Biochemist: The target is the condensin complex protein MksE from Neisseriaceae: MIDTQRSQKIYNILINGKILNRRRYDPMRNDFAEDELFQELSSQYEDDNGYRALYERIGCELVLRPDYAYLKDQDSDDDKSSQTATAIQALLTVIAKTALSRNYSFELLTAVEAGFSRELAEAADQDPEMRRILAACYCRDAPLWDEAHRLLVKRHIAFTNARGNLVLSDAGRDFFAEIDEAFADIERKHTAQ

The starting binder is a nanobody, numbered sequentially along its chain: EVQLAESGGGLVEPGGSLRLSCAASGRTFSRYTMGWGRQAPGKQRELVATINSLGWTSYVDSVKGRFTISRDNAKNTVYLQMNSLKPEDTAVYYCNAERKFWLRDEGLSWGQGTQVTVSS

Here is the predicted structure of the unmutated complex.
Amino acid sequence: MIDTQRSQKIYNILINGKILNRRRYDPMRNDFAEDELFQELSSQYEDDNGYRALYERIGCELVLRPDYAYLKDQDSDDDKSSQTATAIQALLTVIAKTALSRNYSFELLTAVEAGFSRELAEAADQDPEMRRILAACYCRDAPLWDEAHRLLVKRHIAFTNARGNLVLSDAGRDFFAEIDEAFADIERKHTAQ
Amino acid sequence: EVQLAESGGGLVEPGGSLRLSCAASGRTFSRYTMGWGRQAPGKQRELVATINSLGWTSYVDSVKGRFTISRDNAKNTVYLQMNSLKPEDTAVYYCNAERKFWLRDEGLSWGQGTQVTVSS
Repeated sequence: MIDTQRSQKIYNILINGKILNRRRYDPMRNDFAEDELFQELSSQYEDDNGYRALYERIGCELVLRPDYAYLKDQDSDDDKSSQTATAIQALLTVIAKTALSRNYSFELLTAVEAGFSRELAEAADQDPEMRRILAACYCRDAPLWDEAHRLLVKRHIAFTNARGNLVLSDAGRDFFAEIDEAFADIERKHTAQ
Repeated sequence: EVQLAESGGGLVEPGGSLRLSCAASGRTFSRYTMGWGRQAPGKQRELVATINSLGWTSYVDSVKGRFTISRDNAKNTVYLQMNSLKPEDTAVYYCNAERKFWLRDEGLSWGQGTQVTVSS
């Protein structure tokens, strides 16, 4: 049976365009903790009068994956949604290119004790090519750090750890893996062997 | 676009093991998040394990520690090693290929399925 208070909290997350990740960042422990809202959603997703059916009746498609959930974007004439998607991909691409140029392993972008630092973001801002990518892809004329908070942290694609660094969320791992730079890195490693 | 063919299903006793394979056709295999879903009788299909293009894996709690997903991009193949099998794991297992492309789930494809039965 759906819990009313948890259901309302889940709704407020999802309807505001945020992803519900399996793990939340616990700043008290500087570590991941299981999110009770995700456990509630996932355990009652397919039940009669469960979360999938609930959102279907209000015209939404709730998508569940092993480690995250979100509302599927179905608005075919939403230019702002498309521009937001392009901006997020550009941010992740610049993060990947900056990490590669500094020999900073992609695995560190997911490590709760590490992540992407403000110093790396400032290095990216000094690179004219990185600025061109962001400008061409609907990012504001603002520091990379500020755009990453506005577009990634706000949407739960990333979070800020105890050191103040950006760490990819459970969903952020999958969105990051879909950018061209991640694919290009795989091809380099495959060819080198 | 992406064609998926599962194999390796069968009948096994509780506590046993099986290894499922999924052969993918198409030049885009390495860019997809691959996964395994299952559908038990009277249930909806659930995605139980995924592996993205960087080799990062995710599992639902009910299979974590017992199932291992892996991929071999040179062979365009994804595997599911299933250990310590339980009667509750009885289902048709489907291979999945997916790209999120910002919450749109483009490129979603499923195979035809392979039956796994766990019984005494």

Where does it sit?

Structural biologist: Its CDR2 lies against a helical patch of the target that includes F106, F176 and A177, while CDR3 reaches the strand residues R65, Y68 and Y70 and the loop at K72 and D73. All structures and binding effects here come from prediction and interface scoring, with nothing measured. Each step modifies the parent sequence, the best design so far. Replacements are in the nanobody, and the partners I name are the target's unless I say otherwise.

Biochemist: What happens with L to R at position 54 and R to K at position 104?

Structural biologist: L54 in CDR2 rests against F106, F176, A177, A182 and I186, while R104 in CDR3 only grazes K72 and D73. Predicted affinity falls sharply, and no reliable complex emerges. A charge in that hydrophobic pocket is a plausible cause, but the pair cannot be separated.

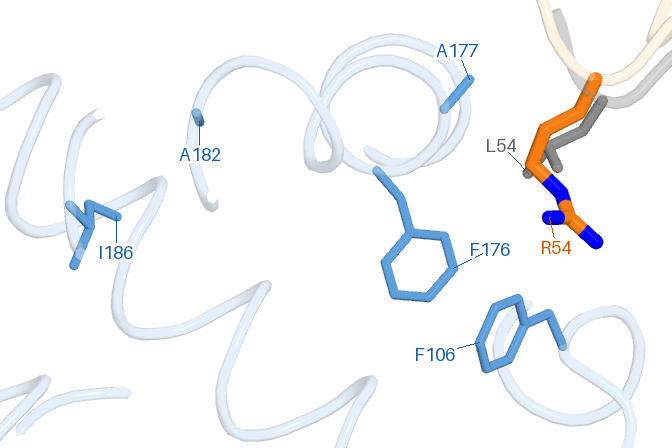
L to R at position 54, with the old side chain gray, the new one orange, and target F106, F176, A177, A182 and I186 blue. Here and below, any dashes link polar atoms that lie close in one sampled model; the text goes by what most predictions agree on, which may be fewer bonds.

Biochemist: And S to T at position 58, with F to V at position 101?

Structural biologist: S58 in CDR2 hydrogen-bonds to D67, and the backbone of F101 in CDR3 bonds to E178. This is a much poorer predicted binder, with no dependable pose. Both newcomers branch close to the backbone, which might strain those bonds, but either could be responsible.

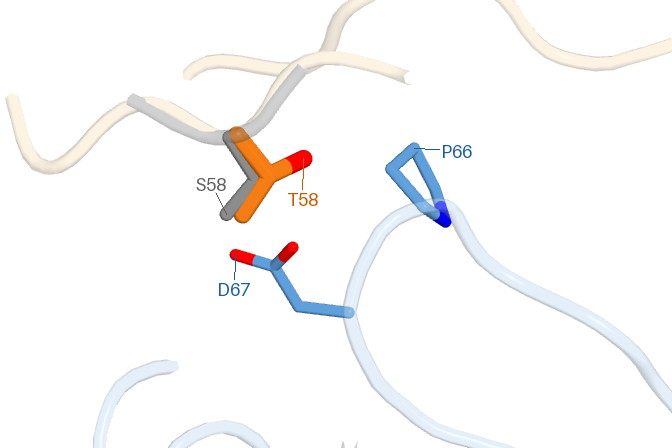
S to T at position 58, laid onto the parent's pose beside target P66 and D67.

Biochemist: What about N to T at position 52 alone?

Structural biologist: N52 in CDR2 hydrogen-bonds to D174 and lies against A177. The variant is inferior by the score. Threonine touches both residues but loses the hydrogen bond, probably because its hydroxyl cannot reach as far as the amide.

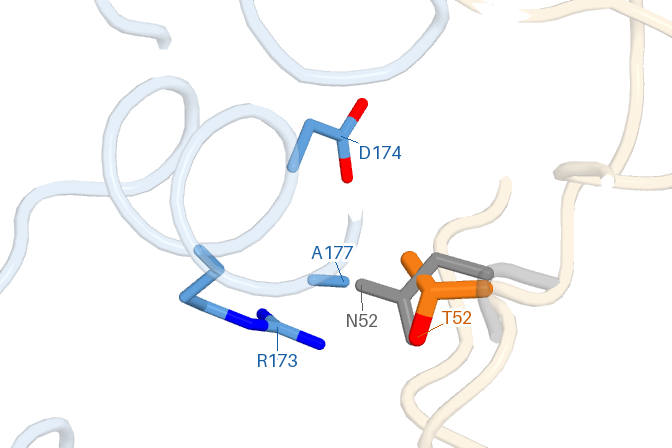
N to T at position 52, with target R173, D174 and A177.

Biochemist: Next is W to F at position 56.

Structural biologist: W56 in CDR2 spreads across F106, T110, R173 and F176. The replacement is predicted to diminish binding greatly, and the model finds no convincing placement. The smaller ring presumably covers too little of that surface.

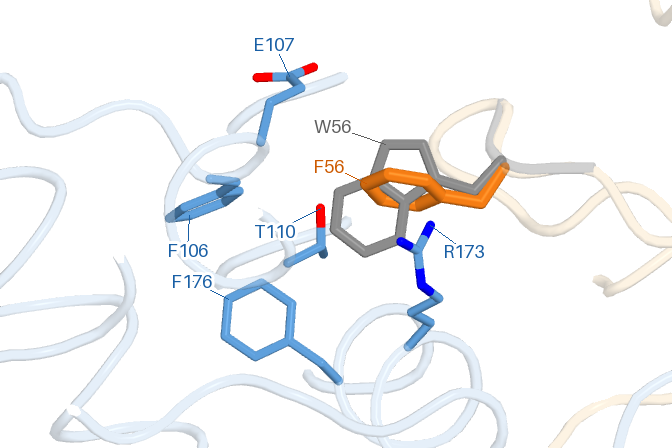
W to F at position 56, laid onto the parent's pose with target F106, E107, T110, R173 and F176.

Biochemist: How does N to L at position 52 fare?

Structural biologist: It removes the amide that bonds to D174 beside A177. Predicted affinity falls steeply, leaving no trustworthy pose. Leucine is similar in size but cannot hydrogen-bond through its side chain, so shape alone seems insufficient.

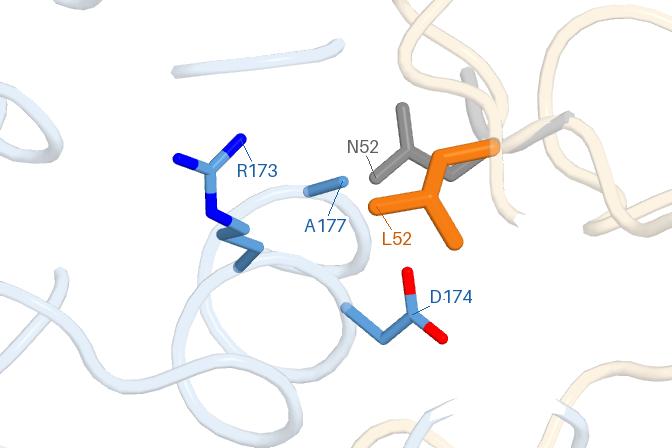
N to L at position 52, laid onto the parent's pose near target R173, D174 and A177.

Biochemist: And N to D at position 52?

Structural biologist: Again the starting point is asparagine's bond to D174. The result is far inferior by the score, and its placement is uncertain. Aspartate probably sets one negative charge against another where there was a hydrogen-bond donor.

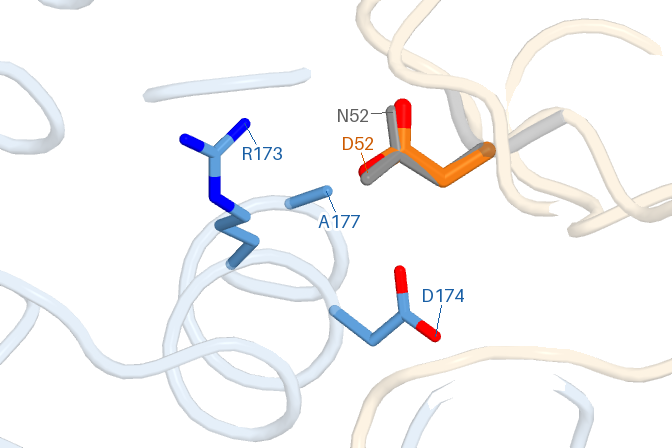
N to D at position 52, laid onto the parent's pose with target R173, D174 and A177.

Biochemist: What of S to Y at position 53, with L to K at position 103?

Structural biologist: S53 in CDR2 bonds to the backbone of A177. L103 in CDR3 leans on Y70 and F175 and makes a backbone-to-backbone bond with D73. Together the replacements give a far poorer predicted binder that settles into no clear pose. The ring might fit badly, or the lysine might be unwelcome on a nonpolar surface.

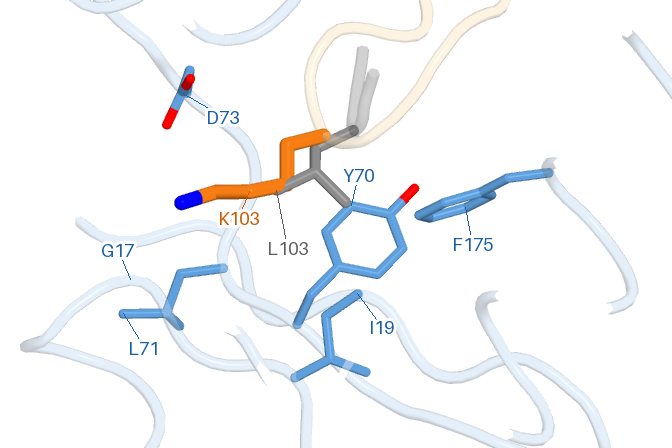
L to K at position 103, with target I19, Y70, D73 and F175.

Biochemist: Take E to Y at position 98.

Structural biologist: E98 in CDR3 forms a salt bridge with R65. Predicted affinity falls a long way, and no credible complex appears. Tyrosine cannot balance the arginine's charge, and its bulk may add to the cost.

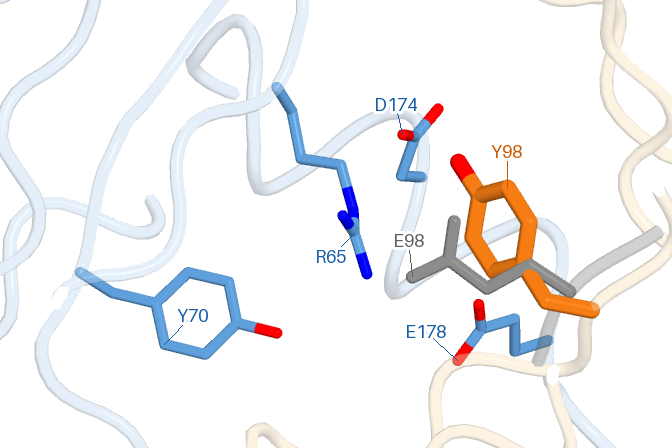
E to Y at position 98, with target R65, Y70, D174 and E178.

Biochemist: What does R to Y at position 104 do?

Structural biologist: R104 just brushes K72 and D73. The replacement is predicted to diminish binding severely, with no reliable pose. Such faint contacts do not explain a loss that large.

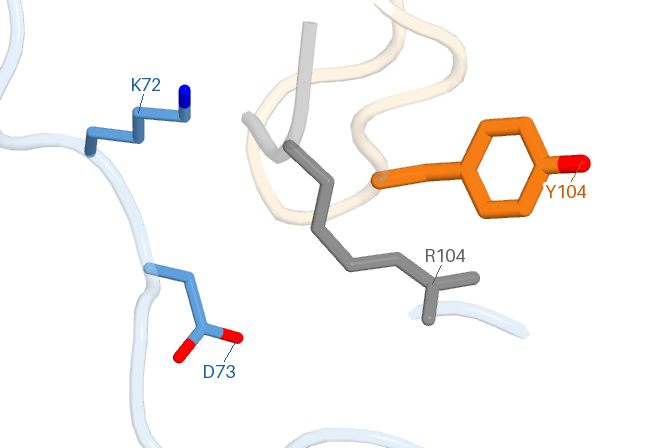
R to Y at position 104, laid onto the parent's pose beside target K72 and D73.

Biochemist: And D to L at position 105?

Structural biologist: D105 in CDR3 has a salt bridge with R65, a hydrogen bond to Y70 and contact with K72. Predicted affinity rises, and this becomes the parent sequence. Leucine gives up the polar bonds and nestles against V63 and K72, while the binder's W56 gains contact with E107. Nonpolar packing may be worth more here than a charge that is costly to strip of water.

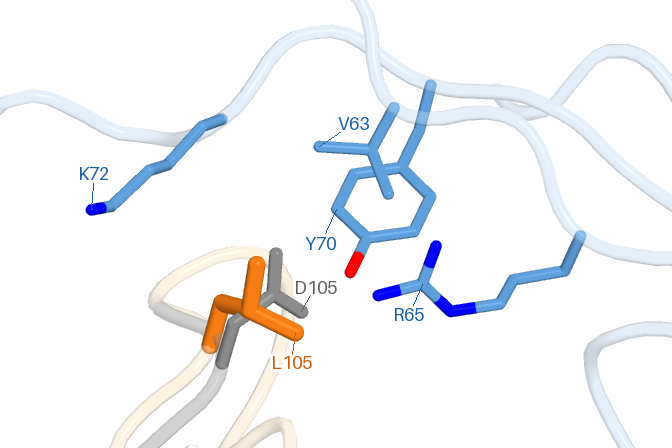
D to L at position 105, with target V63, R65, Y70 and K72.

Biochemist: From that parent, what about S to L at position 58?

Structural biologist: The serine supplies the hydrogen bond to D67. The variant is much inferior by the score. The pose shifts, leucine meets L64 and P66 instead, and the binder's N52 loses its bonds to D174 and the R173 backbone. A larger side chain probably cannot fit the original arrangement.

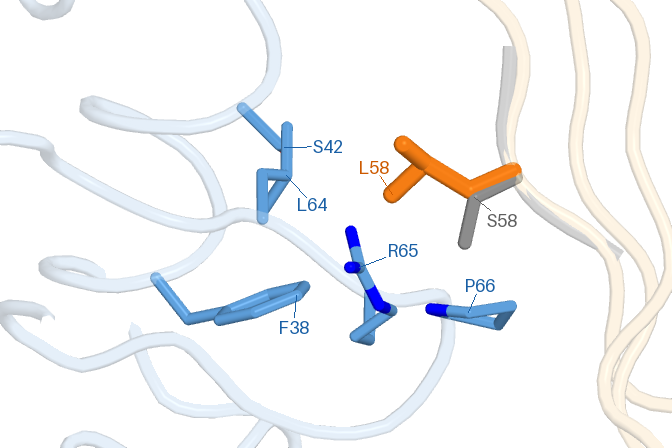
S to L at position 58, with the old binder laid onto the new pose near target L64, R65 and P66.

Biochemist: Now K to H at position 100, with R to Y at position 104.

Structural biologist: K100 in CDR3 sits near the like-charged R65, touches F175, and bonds to Y68 and, through its backbone, E178. R104 rests on D73. This is a poorer predicted binder. Histidine touches R65 and keeps the E178 bond but loses Y68, while tyrosine finds no lasting partner. The binder's L103 also loses its backbone bond to D73, so either replacement may be unsettling the loop.

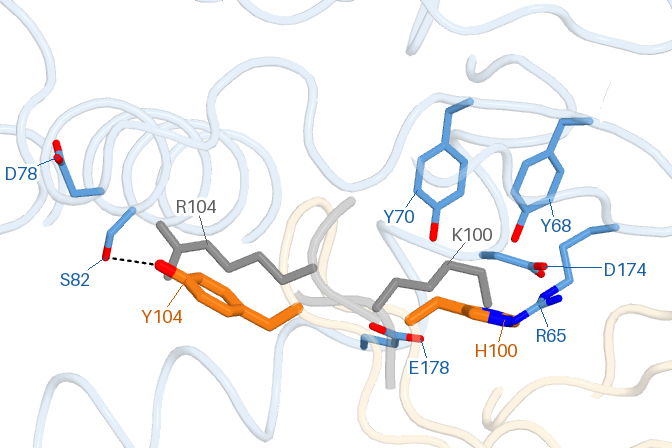
K to H at position 100 and R to Y at position 104, with target R65, Y68, D78, S82 and E178.

Biochemist: What about S to R at position 53, with L to I at position 105?

Structural biologist: S53 bonds to the A177 backbone, and L105 touches V63 and K72. The pair is predicted to boost binding, and both pass into the parent sequence. Arginine bonds to the backbones of A177 and E178 and lies against F183, while isoleucine keeps only K72. The binder's L103 gains packing on D73, though its K100 loses the backbone bond to E178. Arginine's reach may explain the gain, but neither replacement is isolated.

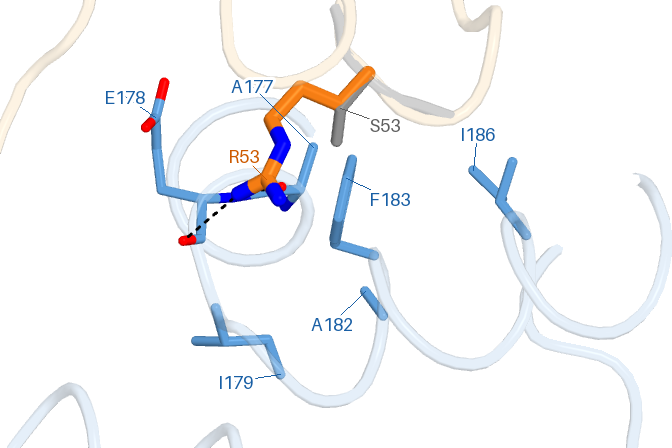
S to R at position 53, with target A177, E178 and F183.

Biochemist: And L to I at both positions 54 and 103?

Structural biologist: L54 fills the pocket running from F106 to I186, and L103 contacts Y70 and D73. Predicted affinity falls heavily. I54 retains only F176 and A177, and I103 only Y70, without the backbone bond to D73. Moving the branch point apparently spoils the fit at one or both sites.

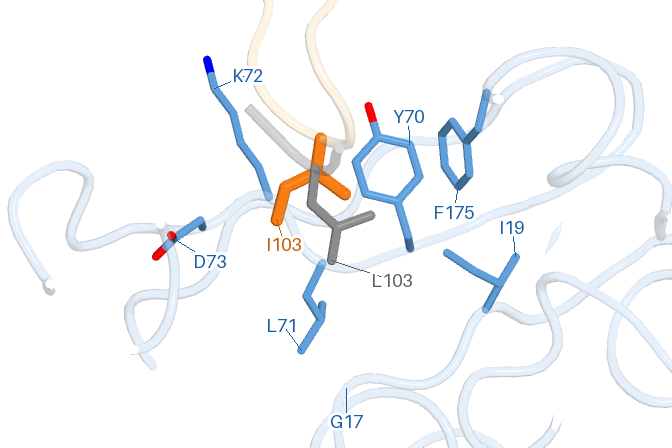
L to I at position 103, with target Y70, K72, D73 and F175.

Biochemist: How about N to S at position 52?

Structural biologist: In this parent, N52 bonds to D174 and the R173 backbone and touches A177. Serine makes a poorer predicted binder. It merely skims A177, and new bonds from the binder's T33 and R99 to E178 do not compensate. Like threonine, it seems too short to stand in for the amide.

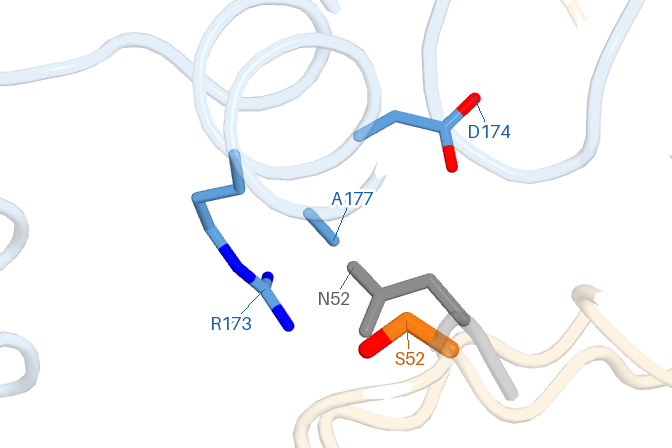
N to S at position 52, with target R173, D174 and A177.

Biochemist: Consider T to D at position 50, with L to P at position 103.

Structural biologist: T50 in CDR2 lies against P66, and L103 has its Y70 contact and backbone bond to D73. The combination is far inferior by the score. Aspartate gains a salt bridge with R65 but sits near the like-charged D174. Proline, lacking a backbone NH, makes only glancing contacts and loses the D73 bond. Either could account for the drop.

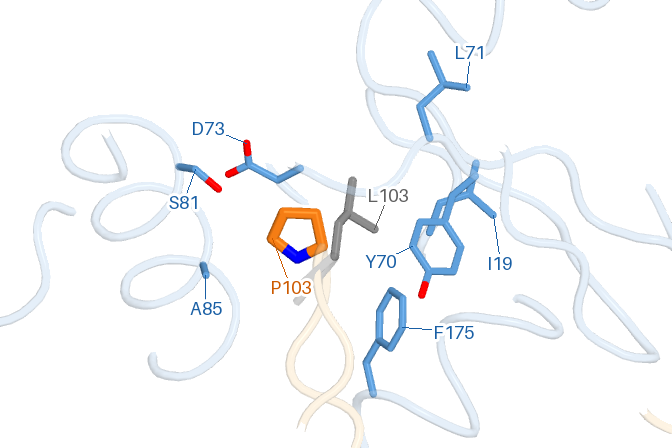
L to P at position 103, with target Y70, L71, D73, S81 and A85.

Biochemist: What happens with R to Y at position 53?

Structural biologist: R53 bonds to the A177 and E178 backbones and leans on F183. Tyrosine is predicted to diminish binding drastically, and no dependable pose results. Since serine and arginine both work in the models, a rigid ring probably cannot present a donor to that backbone as they do.

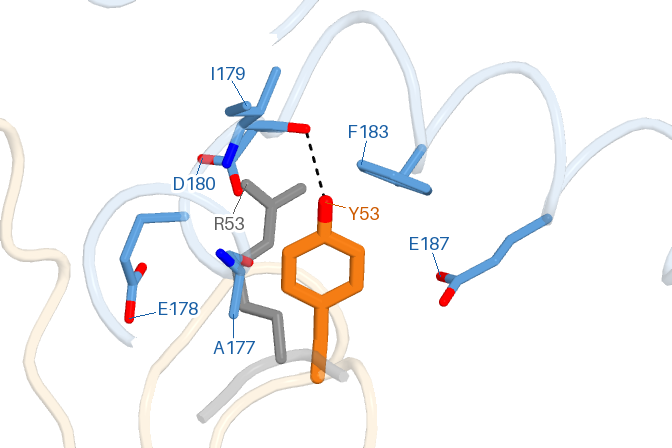
R to Y at position 53, with target A177, E178, D180 and F183.

Biochemist: And L to S at position 54?

Structural biologist: The leucine is seated among F106, F176, A177, A182 and I186. Predicted affinity falls sharply, with no convincing complex. A small polar side chain would presumably leave that hydrophobic pocket unfilled.

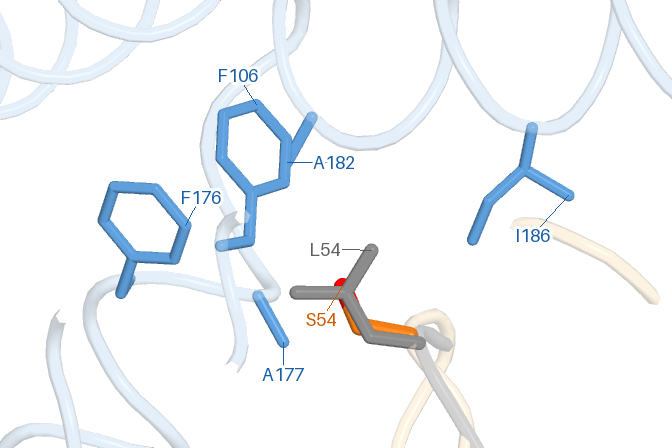
L to S at position 54, laid onto the parent's pose with target F106, F176, A177, A182 and I186.

Biochemist: Which design comes out best overall?

Structural biologist: The one carrying S to R at position 53 and D to I, by way of L, at position 105. It is a better predicted binder than the start, with a confidently modelled interface. Its sequence is: EVQLAESGGGLVEPGGSLRLSCAASGRTFSRYTMGWGRQAPGKQRELVATINRLGWTSYVDSVKGRFTISRDNAKNTVYLQMNSLKPEDTAVYYCNAERKFWLRIEGLSWGQGTQVTVSS

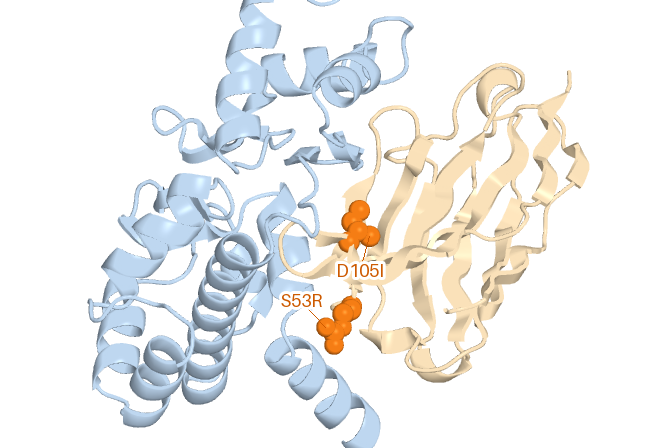
The final complex, with the target pale blue, the binder pale orange and the side chains that differ from the start as orange spheres.

Biochemist: So what does this target want from a binder?

Structural biologist: In CDR2, the predictions favor leucine at 54 and tryptophan at 56 to cover the hydrophobic patch around the target's F106 and F176. They favor asparagine at 52 for R173 and D174, a small serine at 58 for D67, and a donor at 53 for the A177 backbone, arginine in the best design.

In CDR3, they favor glutamate at 98 opposite the target's R65 and an aliphatic side chain at 105 beside K72. The best design also keeps K100, L103 and R104, though the evidence for the first two comes only from paired replacements. Its W102 packs extensively around I88 and F175 but is never varied.

The predictions argue against shrinking 54 or 56, giving up the amide at 52, putting leucine at 58, and placing tyrosine at 53, 98 or 104. Similar chemistry is no guarantee of a similar fit, and a salt bridge is not always worth keeping: the models favor the one at 98 but prefer nonpolar packing at 105.